Residue substitutions in a minibinder against beta-lactamase HcpA

The target is beta-lactamase HcpA from Morganellaceae.

Target sequence: MYYDGKGVKQDYHQAFQWFTKAADKGDATAQGLLGFMYDNGEGVRQNKPLAKKWFGKSCDNGEQAGCTMYKRLNESGY

Starting binder sequence: SKAKELESILKQAIKMFKDFAKEHPEDEELHEFVGELVLKFLKKVSKEYLKEVEEDDEETKEEIEEILEEAEEELEEIVEELKKAAKKAKKKKS

Computed backbone of the complex, before any changes:
């Protein structure tokens, strides 16, 4: 499995760029998807604390799935 | 082309979902949450690409809309297959 120098799997590079750009602008959907990527190490190296941060932002910006996942990670001790 | 760029991005998002689901085969609730987010993403990216297309470029607009419809259908098929696989896995554990 090949990664770029930022730890992003090449198969997801273009989608990751879009997720990141939209998430930085406050898009709750993109923030939730970044959360899932980091939570599970899908396309990036797993980072549960960072996933929780993105899920929290997604929740704050109106995405219910982000709220649910934030709560799951918080209750798991992250 | 903008249509080809969009198609690549949508396919990458769907592949991410498929690979994610393989690592969490029994978590139907998680599949539904992620599937819903991916669907919203497909629509949002497609809308952004449509904004970049000239008002009189009907061919590119139609191509983008077809790409989105095909991606939505593929995602729905994956979600249905995941529901069947999750139910089958739960039955084996009972």
């Amino acid at each position: 499995m090949y990664y770029d120098g930022k730890g992003v799997k090449q198969d997801y590079h273009q989608a990751f760029q879009w997720f990141t750009k939209a998430a930085d602008k406050g898009d709750a959907t993109a923030q939730g998807l970044l959360g899932f990527m980091y939570d599970n190490g899908e396309g990036v190296r797993q980072n549960k604390p960072l996933a929780k941060k993105w899920f929290g932002k997604s929740c704050d910006n109106g995405e219910q799935a982000g709220c649910t996942m934030y709560k799951r990670l918080n209750e798991s001790g992250y | 082309s903008k249509a080809k760029e969009l198609e690549s991005i949508l396919k990458q998002a769907i592949k991410m979902f498929k690979d994610f689901a393989k690592e969490h085969p029994e978590d139907e609730e998680l599949h539904e949450f992620v599937g819903e987010l991916v669907l919203k993403f497909l629509k949002k990216v497609s809308k952004e690409y449509l904004k970049e297309v000239e008002e009189d470029d009907e061919e590119t607009k139609e191509e983008i809309e077809e790409i989105l419809e095909e991606a939505e259908e593929e995602l729905e098929e994956i979600v249905e297959e995941l529901k069947k696989a999750a139910k089958k896995a739960k039955k084996k554990k009972s």

All structures and effects on binding described here are computed predictions, not measurements.

1. The first step introduces Q12L and F41T into the starting binder, the initial incumbent. Q12, in helix 1, hydrogen-bonds to target Q14 and A15, including their backbone; F41, in helix 2, touches target W18, F19 and L33. The modelled interface deteriorates sharply, and the pair is discarded. No reliable complex emerges, possibly because leucine cannot supply glutamine's hydrogen bonds.

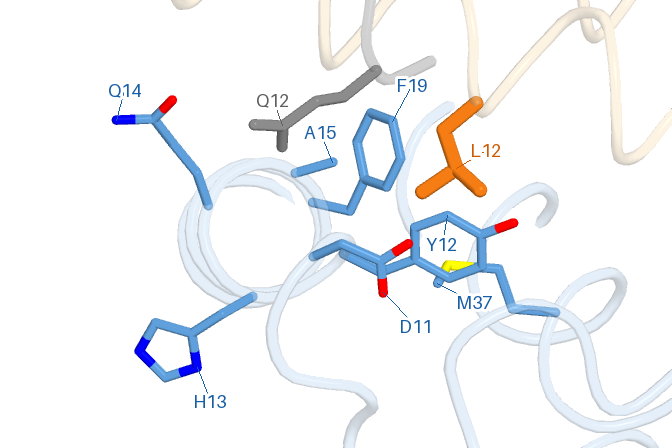
Q12L near target Y12, Q14 and A15, with the old side chain gray, the new one orange and target residues blue. In every panel, a dashed line is a polar contact in that particular model; the text goes by what most predictions agree on, which may be fewer bonds.

2. Q12M replaces the same glutamine, while K44N replaces a helix 2 lysine that forms a salt bridge with target D27 and hydrogen-bonds to target T29. This is a far poorer predicted binder. Its placement is uncertain, and lost polar contacts at either position could be responsible.

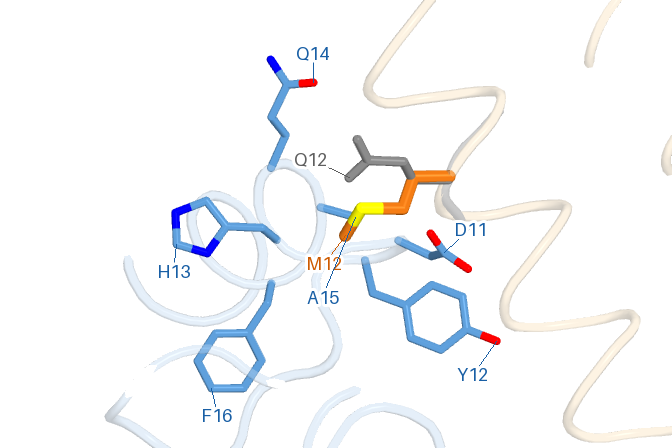
Q12M overlaid on the incumbent's pose, near target Y12, Q14 and A15.

3. S8D and M16G alter helix 1, where S8 hydrogen-bonds to target Q14 and M16 lies against target Y12, F19 and M37. They are predicted to impair binding severely, leaving no dependable arrangement. Glycine may empty a hydrophobic site and loosen the helix, although its effect is not isolated.

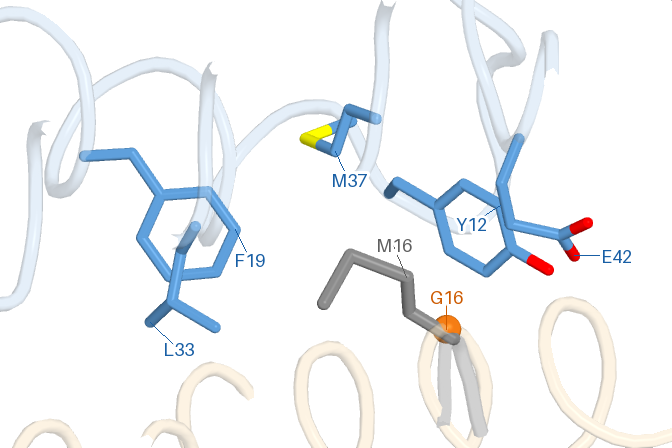
M16G overlaid on the incumbent's pose, near target Y12, F19 and M37.

4. D19W replaces a helix 1 aspartate that hydrogen-bonds to target Y12 beside the like-charged E42; F33M replaces a helix 2 ring touching target A65 and T68. The modelled interface deteriorates. M33 keeps those contacts and adds target M69, which binder L30 loses, while W19 touches only target E42. Losing the hydrogen bond may outweigh any relief of charge repulsion.

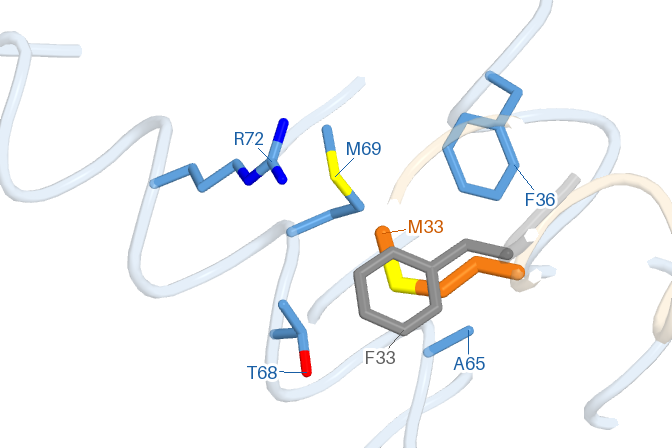
F33M beside target A65, T68 and M69.

5. S8Y changes the serine bonded to target Q14, and K40S changes a helix 2 lysine paired with target E63. Predicted binding is much poorer. The binder cannot be placed reliably, perhaps because serine forfeits the salt bridge or tyrosine crowds its site.

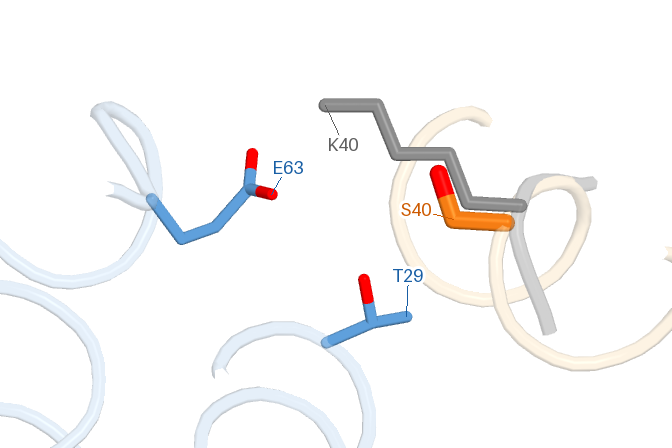
K40S overlaid on the incumbent's pose, near target T29 and E63.

6. Q12M, at the glutamine bonded to the target backbone, now accompanies V34K, at a helix 2 valine touching target F36. The modelled interface deteriorates greatly and has no well-defined geometry. Every variant lacking Q12 has fared this way, suggesting that its amide matters, though a charge beside target F36 could also be costly.

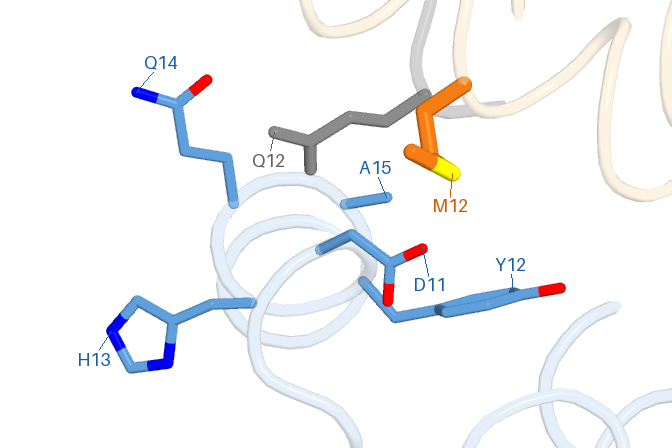
Q12M beside target D11, Y12, Q14 and A15.

7. D19L and F33L put leucine in place of the aspartate bonded to target Y12 and the ring against target A65 and T68. The result is a much poorer predicted binder. Without a trustworthy complex the cause is unclear, but, as in step 4, the aspartate's hydrogen bond is unavailable.

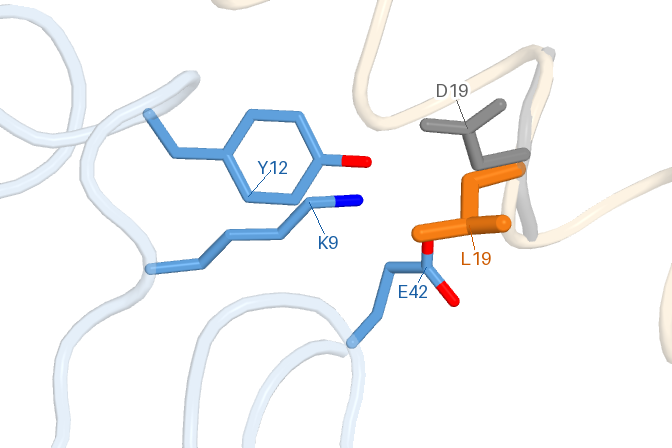
D19L overlaid on the incumbent's pose, near target K9, Y12 and E42.

8. K15R alters a helix 1 contact with target D11 and Y12; L37N alters a helix 2 leucine nestled among target T29, G32, L33, F36, E63 and A65. Together they are predicted to impair binding greatly, with no settled binding mode. A polar amide probably suits this largely nonpolar pocket badly, though arginine may contribute.

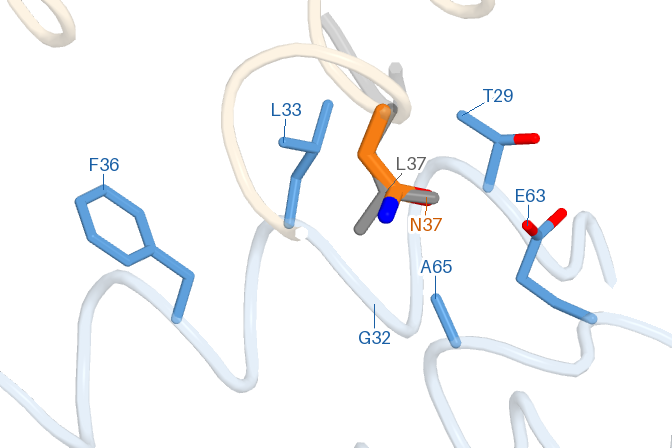
L37N among target T29, G32, L33 and F36.

9. F33I and V34F change neighbours in helix 2, the first touching target A65 and T68, the second target F36. The modelled interface improves, and this variant becomes the incumbent. I33 keeps its predecessor's contacts and adds target F36 and M69, while F34 reaches target L33 as well as F36. The pair appears to cover this hydrophobic patch more fully; neither can be credited alone.

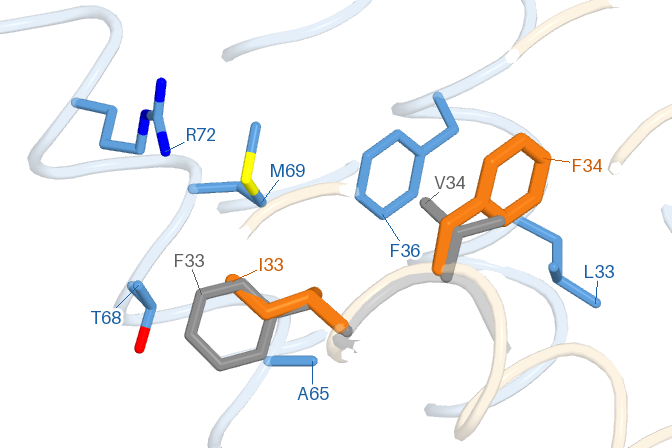
F33I and V34F against target L33, F36, A65, T68 and M69.

10. A13L enlarges a helix 1 alanine that only grazes target A15 and F19, and L37I reshapes the leucine in the pocket around target G32. The variant is a poorer predicted binder and is set aside. L13 gains contact with target F19, but I37 loses target A65. Branching nearer the backbone may fit the pocket less well.

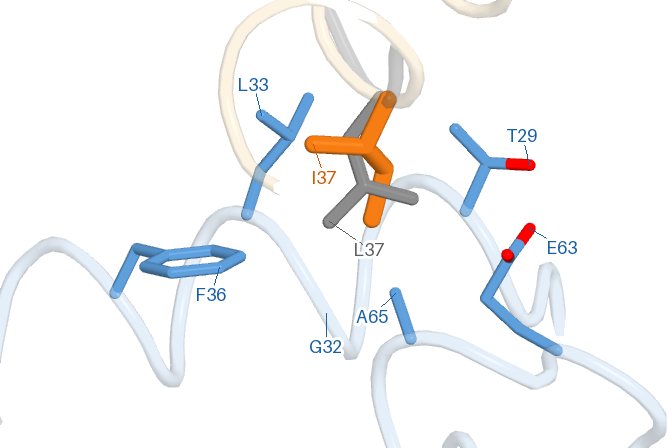
L37I among target G32, L33, F36 and A65.

11. I9R and F41D introduce charges at a helix 1 isoleucine touching target Q14 and at the ring touching target W18, F19 and L33. Predicted binding is essentially unchanged, so the incumbent stays. R9 meets target W18, D41 retains target F19 and L33, and binder S8 and Q12 lose hydrogen bonds to target Q14. The ring at position 41 seems dispensable here, unless arginine compensates.

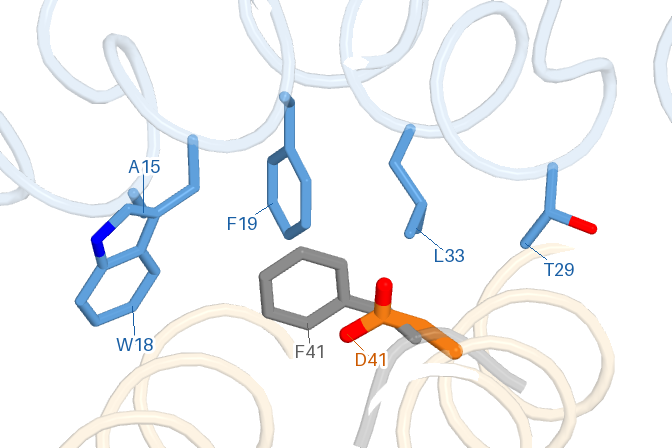
F41D beside target W18, F19 and L33.

12. F34D and L37A replace the binder's ring and pocket leucine, which both rest against target L33 and F36. The modelled interface deteriorates drastically. No credible complex remains, plausibly because a carboxylate now faces nonpolar surface while alanine leaves the pocket underfilled.

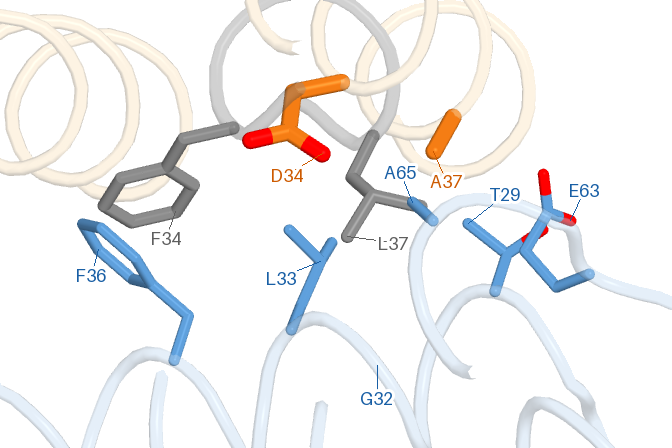
L37A and F34D near target G32, L33 and F36.

13. F20Y adds a hydroxyl to a helix 1 ring touching target F36 and N40; F41A removes the ring against target W18, F19 and L33. This is a better predicted binder, and both substitutions are carried forward. Y20 keeps its contacts, reaches target E42 and hydrogen-bonds to target D39. A41 still touches target F19 and L33, and binder A13 and V45 now meet F19 too. The added hydrogen bond, closer seating around the alanine, or both could explain the gain.

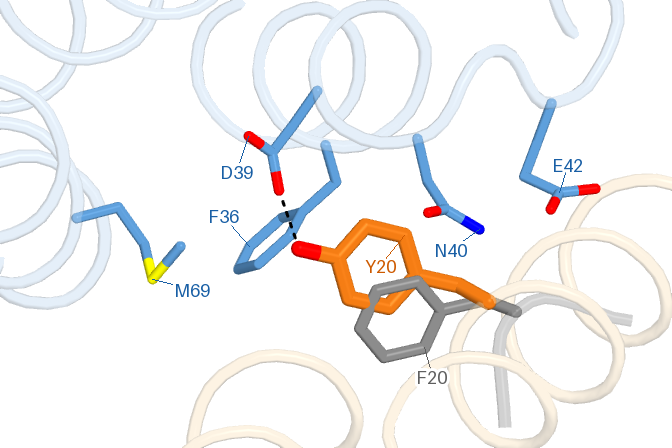
F20Y beside target F36, D39, N40 and E42.

14. E23N and H24N alter the end of helix 1 and the following loop, where E23 touches target N40 and H24 hydrogen-bonds to it. Predicted binding holds level, and neither is kept. N23 has no persistent contact and N24 merely brushes target N40, suggesting that these peripheral interactions contribute little.

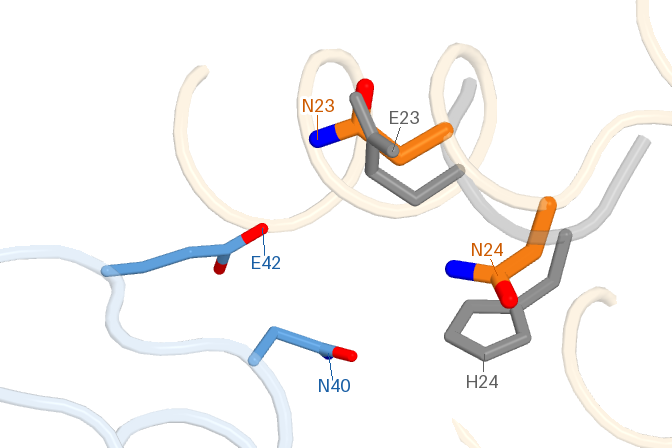
E23N and H24N near target N40 and E42.

15. M16L changes the methionine against target Y12, L33 and M37, while V45F enlarges a helix 2 valine against target W18 and F19. The variant is a comparable predicted binder and is not adopted. L16 keeps target Y12 and M37 and adds E42, while F45 picks up target L33. Binder Q12 loses a hydrogen bond to the backbone of target Q14, so gains and losses may cancel.

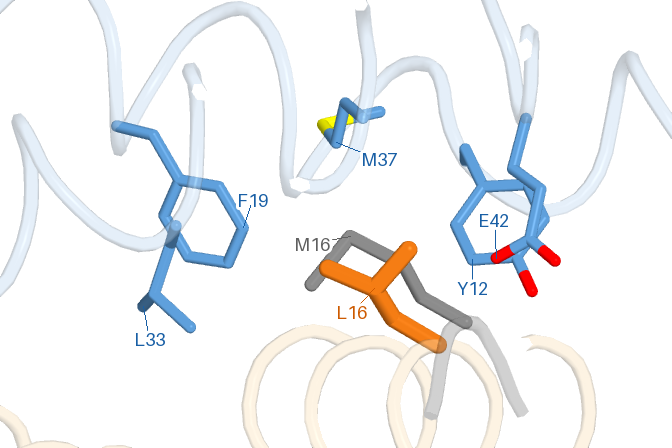
M16L among target Y12, L33, M37 and E42.

16. H24N is paired with F34M, replacing the histidine bonded to target N40 and the ring against target L33 and F36. The modelled interface is about as good as before, and the incumbent stands. N24 makes no lasting contact, and M34 keeps only target F36. Another sizeable nonpolar side chain apparently suffices at position 34.

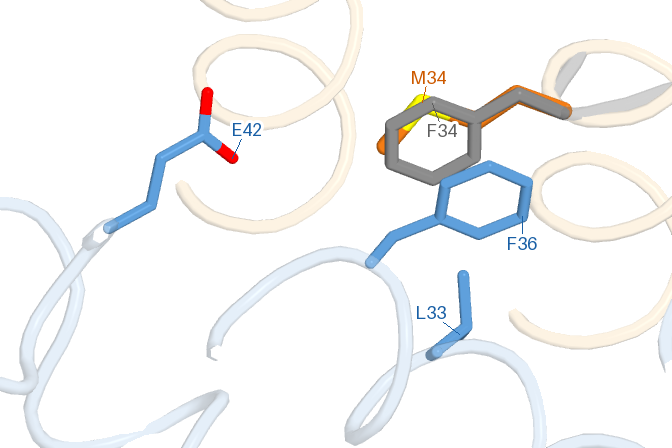
F34M beside target L33 and F36.

17. E23S shortens the glutamate touching target N40, and Y49F removes the hydroxyl from a helix 2 tyrosine that skims target W18. They have little predicted effect on binding and are not retained. S23 hydrogen-bonds to target N40 and F49 rests against target W18, but these edge contacts may be too exposed to add much.

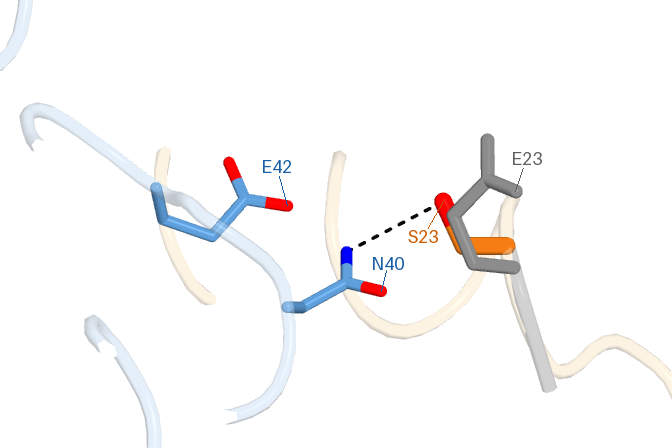
E23S near target N40 and E42.

18. A13L, at the alanine now touching target F19, accompanies Y20S, at the tyrosine contacting target F36, D39, N40 and E42. Predicted binding is about the same, leaving the incumbent in place. L13 touches target A15, F19 and L33, while S20 hydrogen-bonds to target N40 and makes a backbone hydrogen bond with target E42. These contacts may offset the loss of the ring.

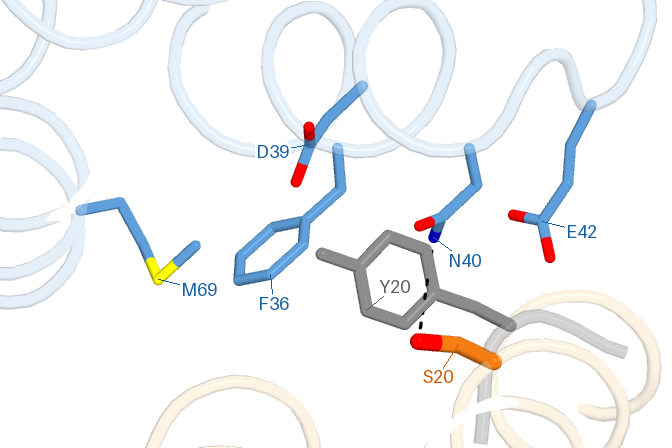
Y20S beside target F36, D39, N40 and E42.

The best design overall comes from step 13 and carries F20Y, F33I, V34F and F41A. It is a far better predicted binder than the starting design, and its interface is modelled with confidence.

Final binder sequence: SKAKELESILKQAIKMFKDYAKEHPEDEELHEIFGELVLKALKKVSKEYLKEVEEDDEETKEEIEEILEEAEEELEEIVEELKKAAKKAKKKKS

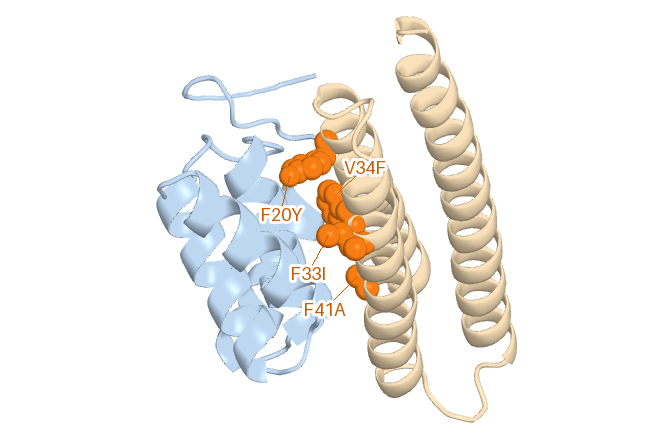
The final complex, with the target pale blue, the binder pale orange and side chains that differ from the start shown as orange spheres.

Against this target, the predictions favor a nonpolar centre on binder helix 2: leucine at 37 in the pocket around target G32, with isoleucine at 33 and phenylalanine or methionine at 34 covering target F36 and its surroundings. Position 41 needs no ring, and alanine there works well alongside tyrosine at 20. On helix 1, they favor glutamine at 12 for bonding to the target backbone, methionine or leucine at 16, and aspartate at 19 for target Y12. Binder K40 and K44 appear worth keeping opposite target E63 and D27, whereas positions 23, 24 and 49 tolerate the replacements tried.

The predictions disfavor charge at 34, a small, polar or beta-branched residue at 37, glycine at 16, and nonpolar replacements at 12 or 19. Because every step changes two residues, each of these preferences remains an inference from paired substitutions.